Mutating a nanobody against a helix-hairpin-helix protein

The target was a helix-hairpin-helix protein from the Terrabacteria group, or possibly one domain of it: MVRCGEAAVRILVGMGEKELPRTSRPAESALRAVGVTDLVELAKWTRADLAALHGVGPKAIRILGEALSAAGLAFSGE

The starting nanobody was: EVQLLESGGGEVQPGGSLRLSCAASGSTSDLSISSWYRQAPGKQREWVSTIQLSGGGNYAESVKGRFTISRDNAKNTLYLQMSSLRAEDTAVYYCARHPPSDVSDVPESAYWGQGTLVTVKP

The site combined helical residues of the target, including Ala33, Val34, Lys44, Asp49 and Ala52, with the loop residues Gly35, Trp45, Leu53 and His54. All structures and binding outcomes here were computed, and none was measured in an assay. Residues are numbered sequentially along each chain, without an antibody scheme.

At the start, binder Ile33 in CDR1, Thr50 and Gln52 in CDR2, His98 in CDR3 and framework Trp47 covered the hydrophobic patch around target Val34, Trp45 and Leu53. Binder Tyr37 and Gln52 hydrogen-bonded to the target backbone, and binder Leu53 and Ser54 to target Asp49. Binder Lys64 formed a salt bridge with target Glu41, close to the like charge of target Lys44. Each variant was made from the best design so far, called the parent, and compared with it.

The first variant combined T50N, N58G and S101A. Thr50 had packed against target Val34 and Trp45, while Asn58 grazed target Lys44 and Trp45, and Ser101 grazed target His54. Predicted binding was much weaker, and the nanobody could not be placed reliably. A polar amide at position 50 may have suited the hydrophobic patch poorly, although the three effects could not be separated.

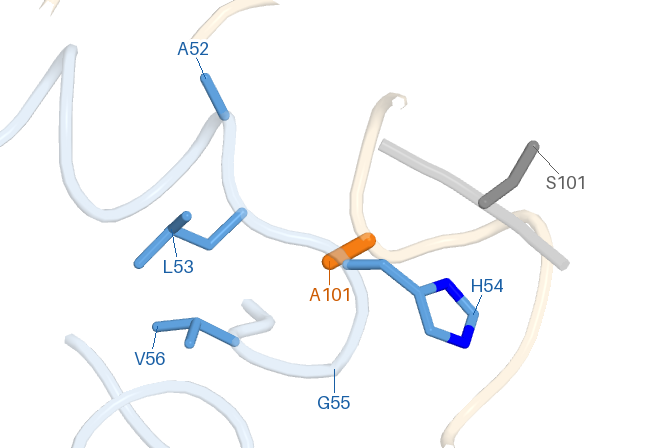
S101A is laid onto the parent's pose near target Ala52, Leu53 and His54, with the old side chain gray, the new one orange and target residues blue. Only one of the repeated predictions is pictured each time, with dashes for its possible hydrogen bonds; the text follows the consensus of the predictions, so the two can differ.

Next came N58T in CDR2 with P99G and P100G in CDR3. All three original residues made only glancing contacts: Asn58 with target Lys44 and Trp45, Pro99 with target His54, and Pro100 with target Ala52 and His54. Predicted binding was stronger, and this variant became the parent. Thr58 now packed against target Lys44, and both glycines lay lightly against target Ala52. Binder Ile33 reached target Asp49 and binder His98 reached target Leu53, while binder Gln52 lost its packing on Asp49 and binder Ser54 its hydrogen bonds to it. The threonine methyl may have suited the lysine's hydrocarbon stem, and the glycines may have let CDR3 settle differently, but no mutation was tested alone.

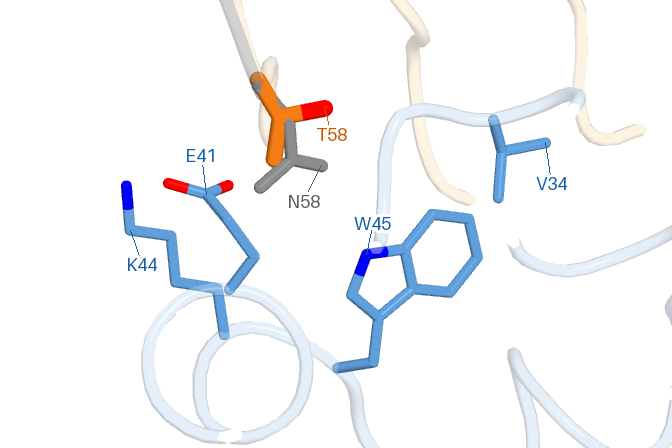
N58T is shown with target Val34, Glu41, Lys44 and Trp45.

S54N, G99L and D105M were then made together. Ser54 had brushed target Asp49 and Gly99 target Ala52, whereas Asp105 had no lasting contact. The combination was expected to reduce affinity sharply, and it gave no dependable model of the complex. Leucine could have crowded or stiffened the loop at position 99, though either of the other mutations might have contributed.

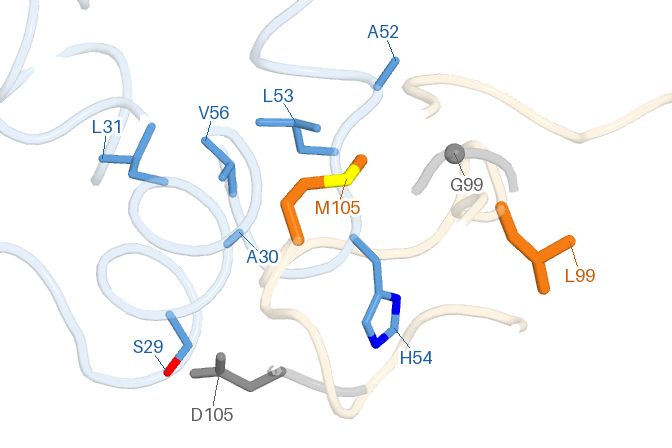
D105M and G99L are laid onto the parent's pose, with target residues including Ser29, Ala30, Ala52 and His54.

Another variant carried Q52A, G99D and D102E. Gln52 had hydrogen-bonded to the backbone of target Lys44 and rested on target Trp45. Gly99 just reached target Ala52, and Asp102 had no regular partner. Predicted binding fell steeply, with no convincing bound arrangement. Alanine cannot supply glutamine's side-chain hydrogen bond and offers tryptophan little surface, which is one plausible cause. Replacing Gly99 again is another.

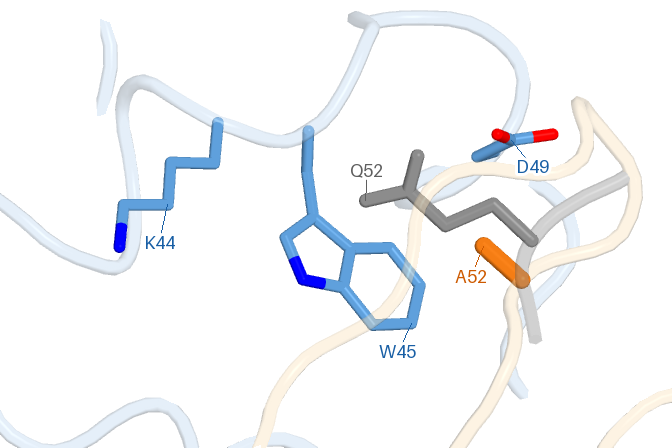
Q52A is shown with target Lys44, Trp45 and Asp49.

The single mutation I33Y changed the CDR1 residue nestled against target Trp45, Asp49 and Leu53. It was expected to reduce affinity greatly. The complex could no longer be modelled with confidence, probably because the long, rigid tyrosine did not fit a space that accommodated a compact, branched side chain.

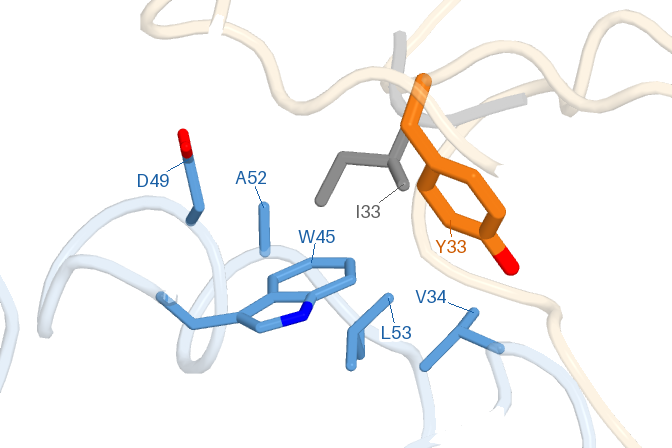
I33Y is shown among target Val34, Trp45, Asp49, Ala52 and Leu53.

G57T added a side chain at a CDR2 position with no persistent target contact. Predicted binding was about the same, and the parent was kept. Thr57 also stayed clear of the target. Around target Asp49, binder Gln52 regained its packing and binder Ser54 its hydrogen bonds, while binder Leu53 lost its packing, an exchange with no evident net benefit.

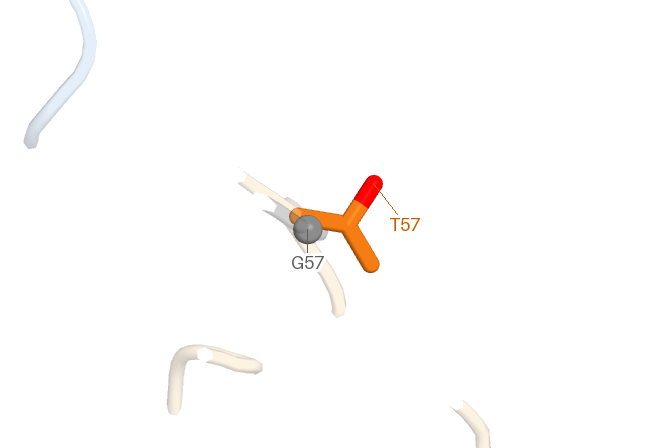
G57T is shown, with no target residue near enough to draw.

L53P replaced the binder's CDR2 leucine, which lay against target Asp49. This mutation was expected to enhance affinity, and it was carried forward in the new parent. Pro53 still packed on Asp49, binder Ser54 hydrogen-bonded to that aspartate through both backbone and side chain, and binder Ile33 traded its contact with Asp49 for one with target Ala52. Proline restricts the backbone and may have held CDR2 in a shape suited to binding. The Ser54 bonds alone seem an insufficient explanation, since G57T had restored them without a gain.

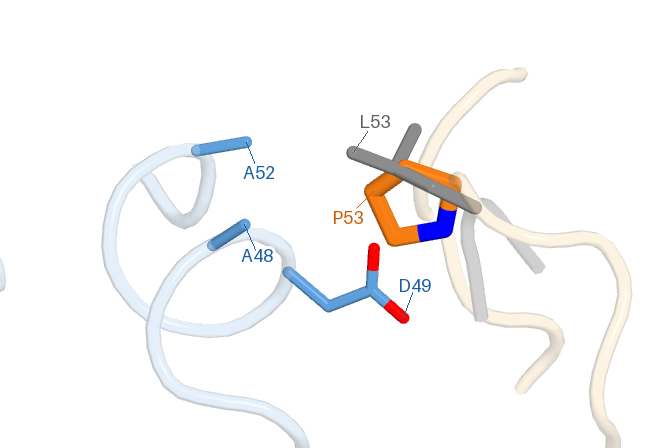
L53P is shown with target Ala48, Asp49 and Ala52.

T50M lengthened the CDR2 residue that sat on target Val34 and Trp45. Predicted binding was far weaker, and no reliable placement emerged. Methionine is hydrophobic like the patch, so size or shape was the likelier problem. Together with the earlier variant containing asparagine, this suggested a preference for threonine's short, branched form.

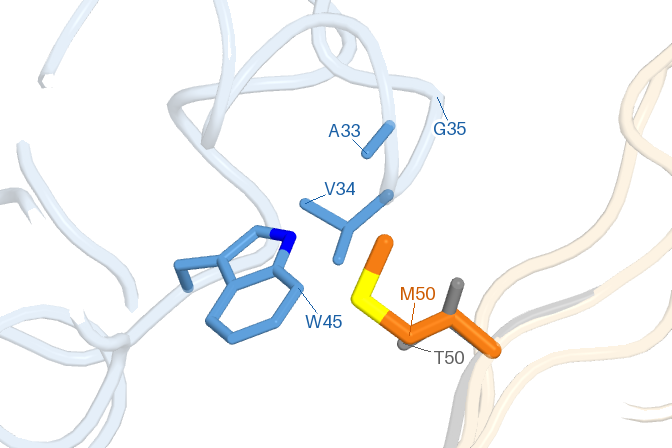
T50M is laid onto the parent's pose beside target Ala33, Val34, Gly35 and Trp45.

D30S, Q52K and H98M altered all three CDRs. Asp30 had no stable contact, and Gln52 engaged the backbone of target Lys44 and packed on target Trp45. His98 packed against target Ala33, Val34 and Leu53 and shared a backbone-to-backbone hydrogen bond with target His54. A large loss of affinity was predicted. Ser30 remained free and Lys52 kept the glutamine's contacts, but Met98 held only Ala33 and Val34. Binder Thr58 also left target Lys44, and binder Ser104 lost its bond to His54. The contacts pointed toward position 98 without isolating it.

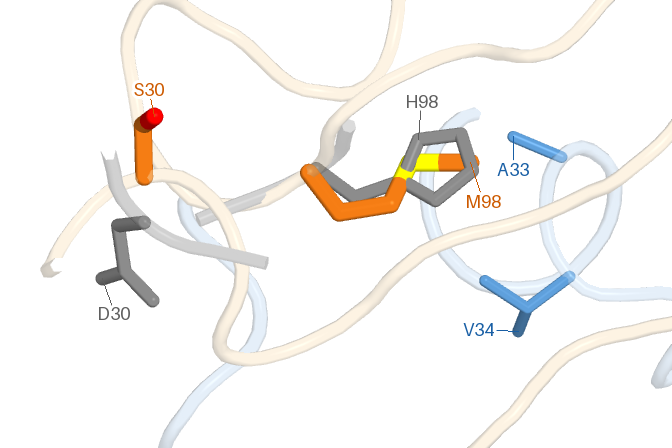
H98M and D30S are shown with target Ala33 and Val34, with the parent laid onto the variant's pose.

S109L changed a CDR3 serine that did not consistently touch the target. It left predicted binding essentially unchanged and was not retained. Leucine found no partner either, and the backbone hydrogen bond from binder Ser104 to target His54 disappeared at no apparent cost.

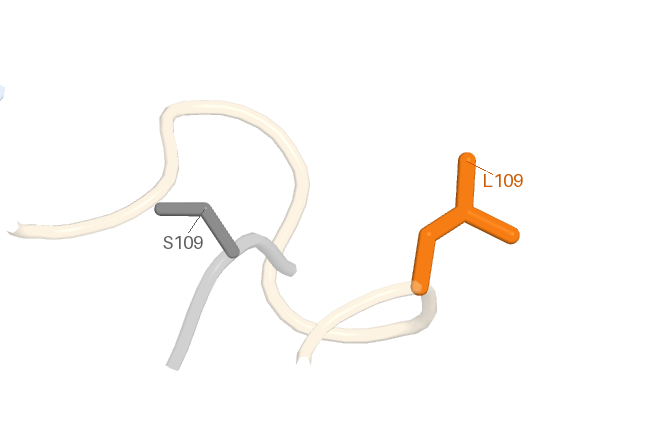
S109L is shown with the parent laid onto the variant's pose and no target residue within drawing range.

D30S, Q52K and S109L were then combined. Of the original residues, only Gln52 engaged the target, at Lys44 and Trp45. Predicted binding was weaker. Lys52 preserved both contacts and added packing on target Asp49, and Ser30 and Leu109 stayed off the target, but binder His98 and Ser104 lost their backbone bonds to target His54. Placing lysine near an aspartate thus brought no evident reward. The loss was smaller than when H98M accompanied D30S and Q52K, suggesting that methionine had carried a cost of its own.

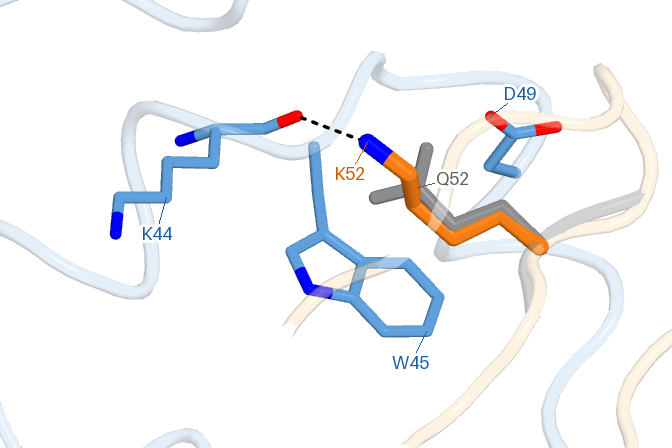
Q52K is shown with target Lys44, Trp45 and Asp49.

A further variant joined Q52K and H98M with V103D. Gln52 had contacted target Lys44 and Trp45, and His98 target Ala33, Val34, Leu53 and His54. Val103 in CDR3 both packed on His54 and bonded to it through its own backbone. The set was expected to reduce affinity substantially. Lys52 again kept its contacts and reached target Asp49, but Met98 only skimmed Val34 and Leu53, and Asp103 had no steady partner. The contacts of binder Thr58 and Ser104 were lost too. A loosened CDR3 was a likely cause, with the share of each mutation unknown.

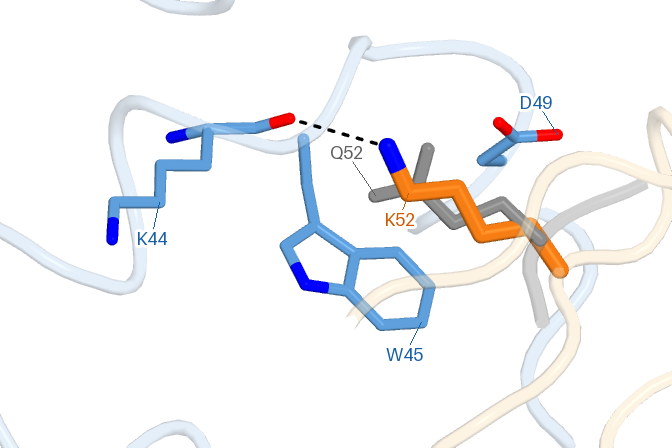
Target Lys44, Trp45 and Asp49 are drawn around Q52K in this variant.

S104V replaced the CDR3 serine whose backbone hydrogen-bonded to target His54. Predicted affinity held level, and the parent stayed. Val104 made no lasting contact, further evidence that this bond contributed little.

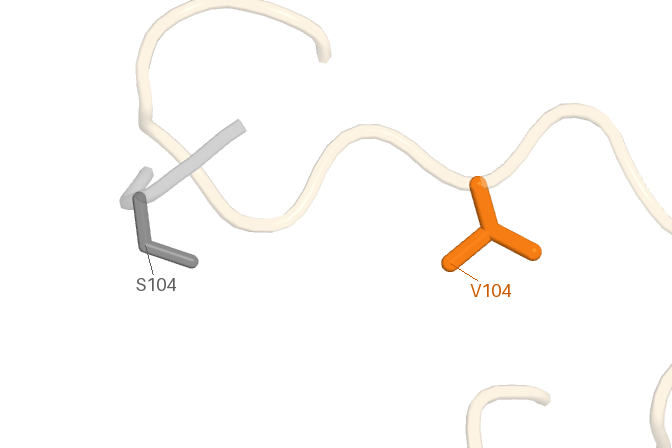
S104V is shown with the parent laid onto the variant's pose and no target residue close enough to appear.

S29V changed a binder serine in CDR1 that had no regular target contact. There was no appreciable change in predicted binding, so it was not carried forward. Valine also remained off the target, presumably leaving its added hydrophobic surface unused, and the bond between binder Ser104 and target His54 dropped out again.

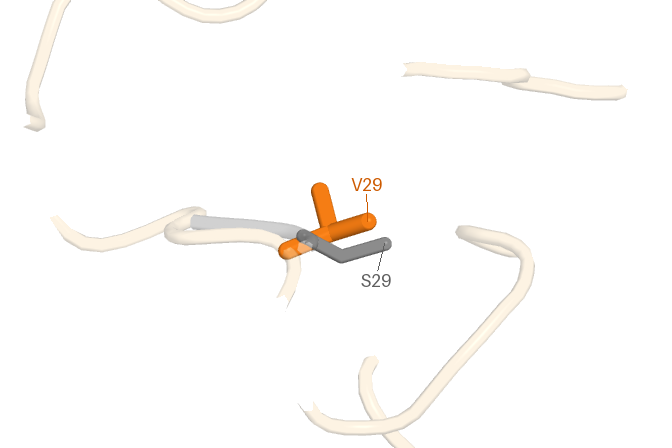
Binder mutation S29V is shown, with no target residue near enough to draw.

S35N enlarged a CDR1 serine that lightly touched target Ala33 and Val34. Predicted binding was much weaker. Asn35 touched the same pair just as lightly, but binder Ile33, Thr58 and His98 lost their packing on target Ala52, Lys44 and Ala33, respectively, while binder Pro53 picked up Ala52. The larger amide may have shifted the nanobody on the patch, which would mean that a light contact need not leave room to grow.

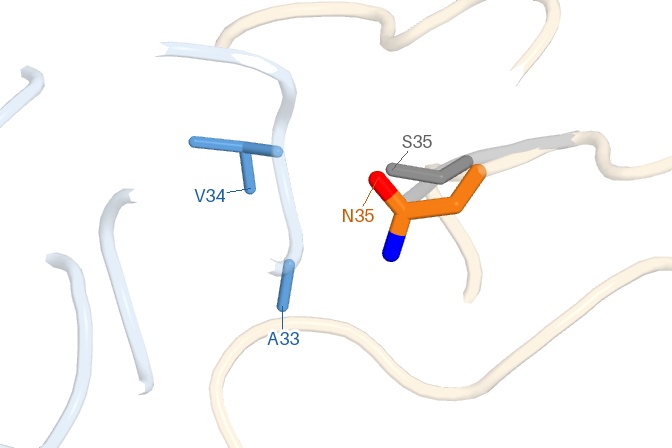
S35N is shown with target Ala33 and Val34.

H98M, S104V and S109L were combined within CDR3. His98 had spanned target Ala33, Val34, Leu53 and His54, Ser104 had bonded to His54, and Ser109 had no steady contact. This variant was expected to reduce affinity severely. Met98 packed only on Ala33, Val104 grazed target Pro26, and Leu109 stayed free. Binder Thr58 lost target Lys44, and binder Pro53 replaced Ile33 against target Ala52. Because S104V and S109L had each been neutral alone, H98M was the most likely cause. A flexible methionine apparently could not reproduce the fit of the flat histidine ring.

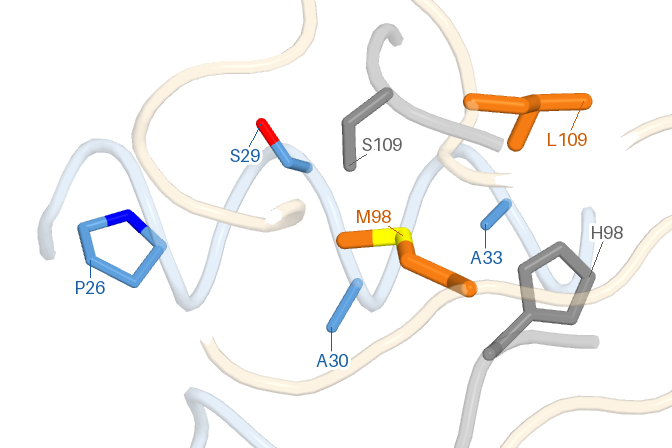
H98M and S109L are shown with target Pro26, Ser29, Ala30 and Ala33, with the parent laid onto the variant's pose.

V106S put a small polar residue in place of a CDR3 valine that packed against target Ser29 and Ala30. Predicted binding was comparable to that of the parent, which was kept. Ser106 no longer made steady contact, so that packing was probably dispensable.

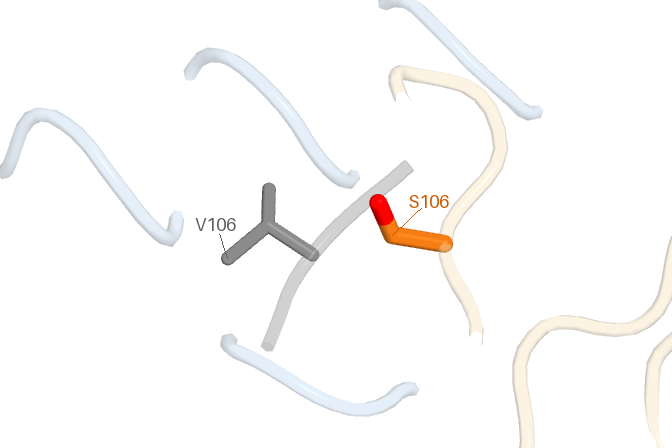
V106S is shown with the parent laid onto the variant's pose and no target residue in drawing range.

The best design overall carried L53P, N58T, P99G and P100G. Its interface was modelled with confidence, and its predicted binding was much stronger than that of the starting nanobody. Its sequence was: EVQLLESGGGEVQPGGSLRLSCAASGSTSDLSISSWYRQAPGKQREWVSTIQPSGGGTYAESVKGRFTISRDNAKNTLYLQMSSLRAEDTAVYYCARHGGSDVSDVPESAYWGQGTLVTVKP

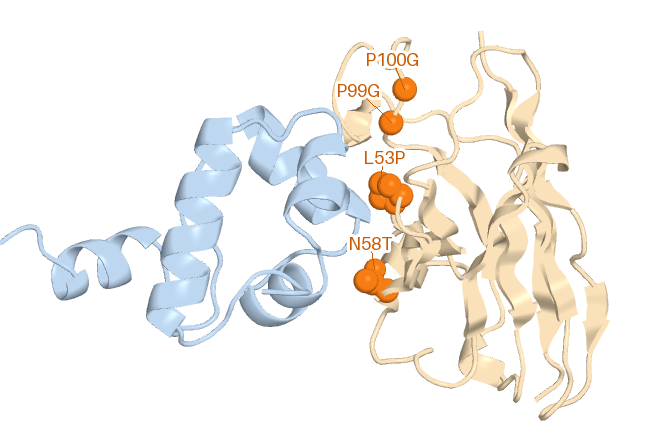
The final complex is shown with the target pale blue, the binder pale orange and the side chains that differ from the start as orange spheres.

The predictions favored a binder that fitted closely over target Ala33, Val34, Trp45 and Leu53. On the binder, that meant a branched aliphatic Ile33, a short Thr50, the ring of His98 and a small Ser35. Binder Gln52 supplied both packing and a hydrogen bond to the target backbone, although it was never mutated alone. Framework Tyr37 and Trp47 also contacted the target but were not varied. Around this core, the predictions favored binder Pro53 against target Asp49, with binder Ser54 hydrogen-bonding alongside, and binder Thr58 on target Lys44 as part of a set with Gly99 and Gly100.

The predictions disfavored the larger side chains tried at binder positions 33, 35 and 50, and every combination that replaced Gln52, His98 or Gly99. Single mutations at binder positions 29, 57, 104, 106 and 109 were tolerated without benefit, making these the likeliest places to vary the sequence while preserving predicted affinity.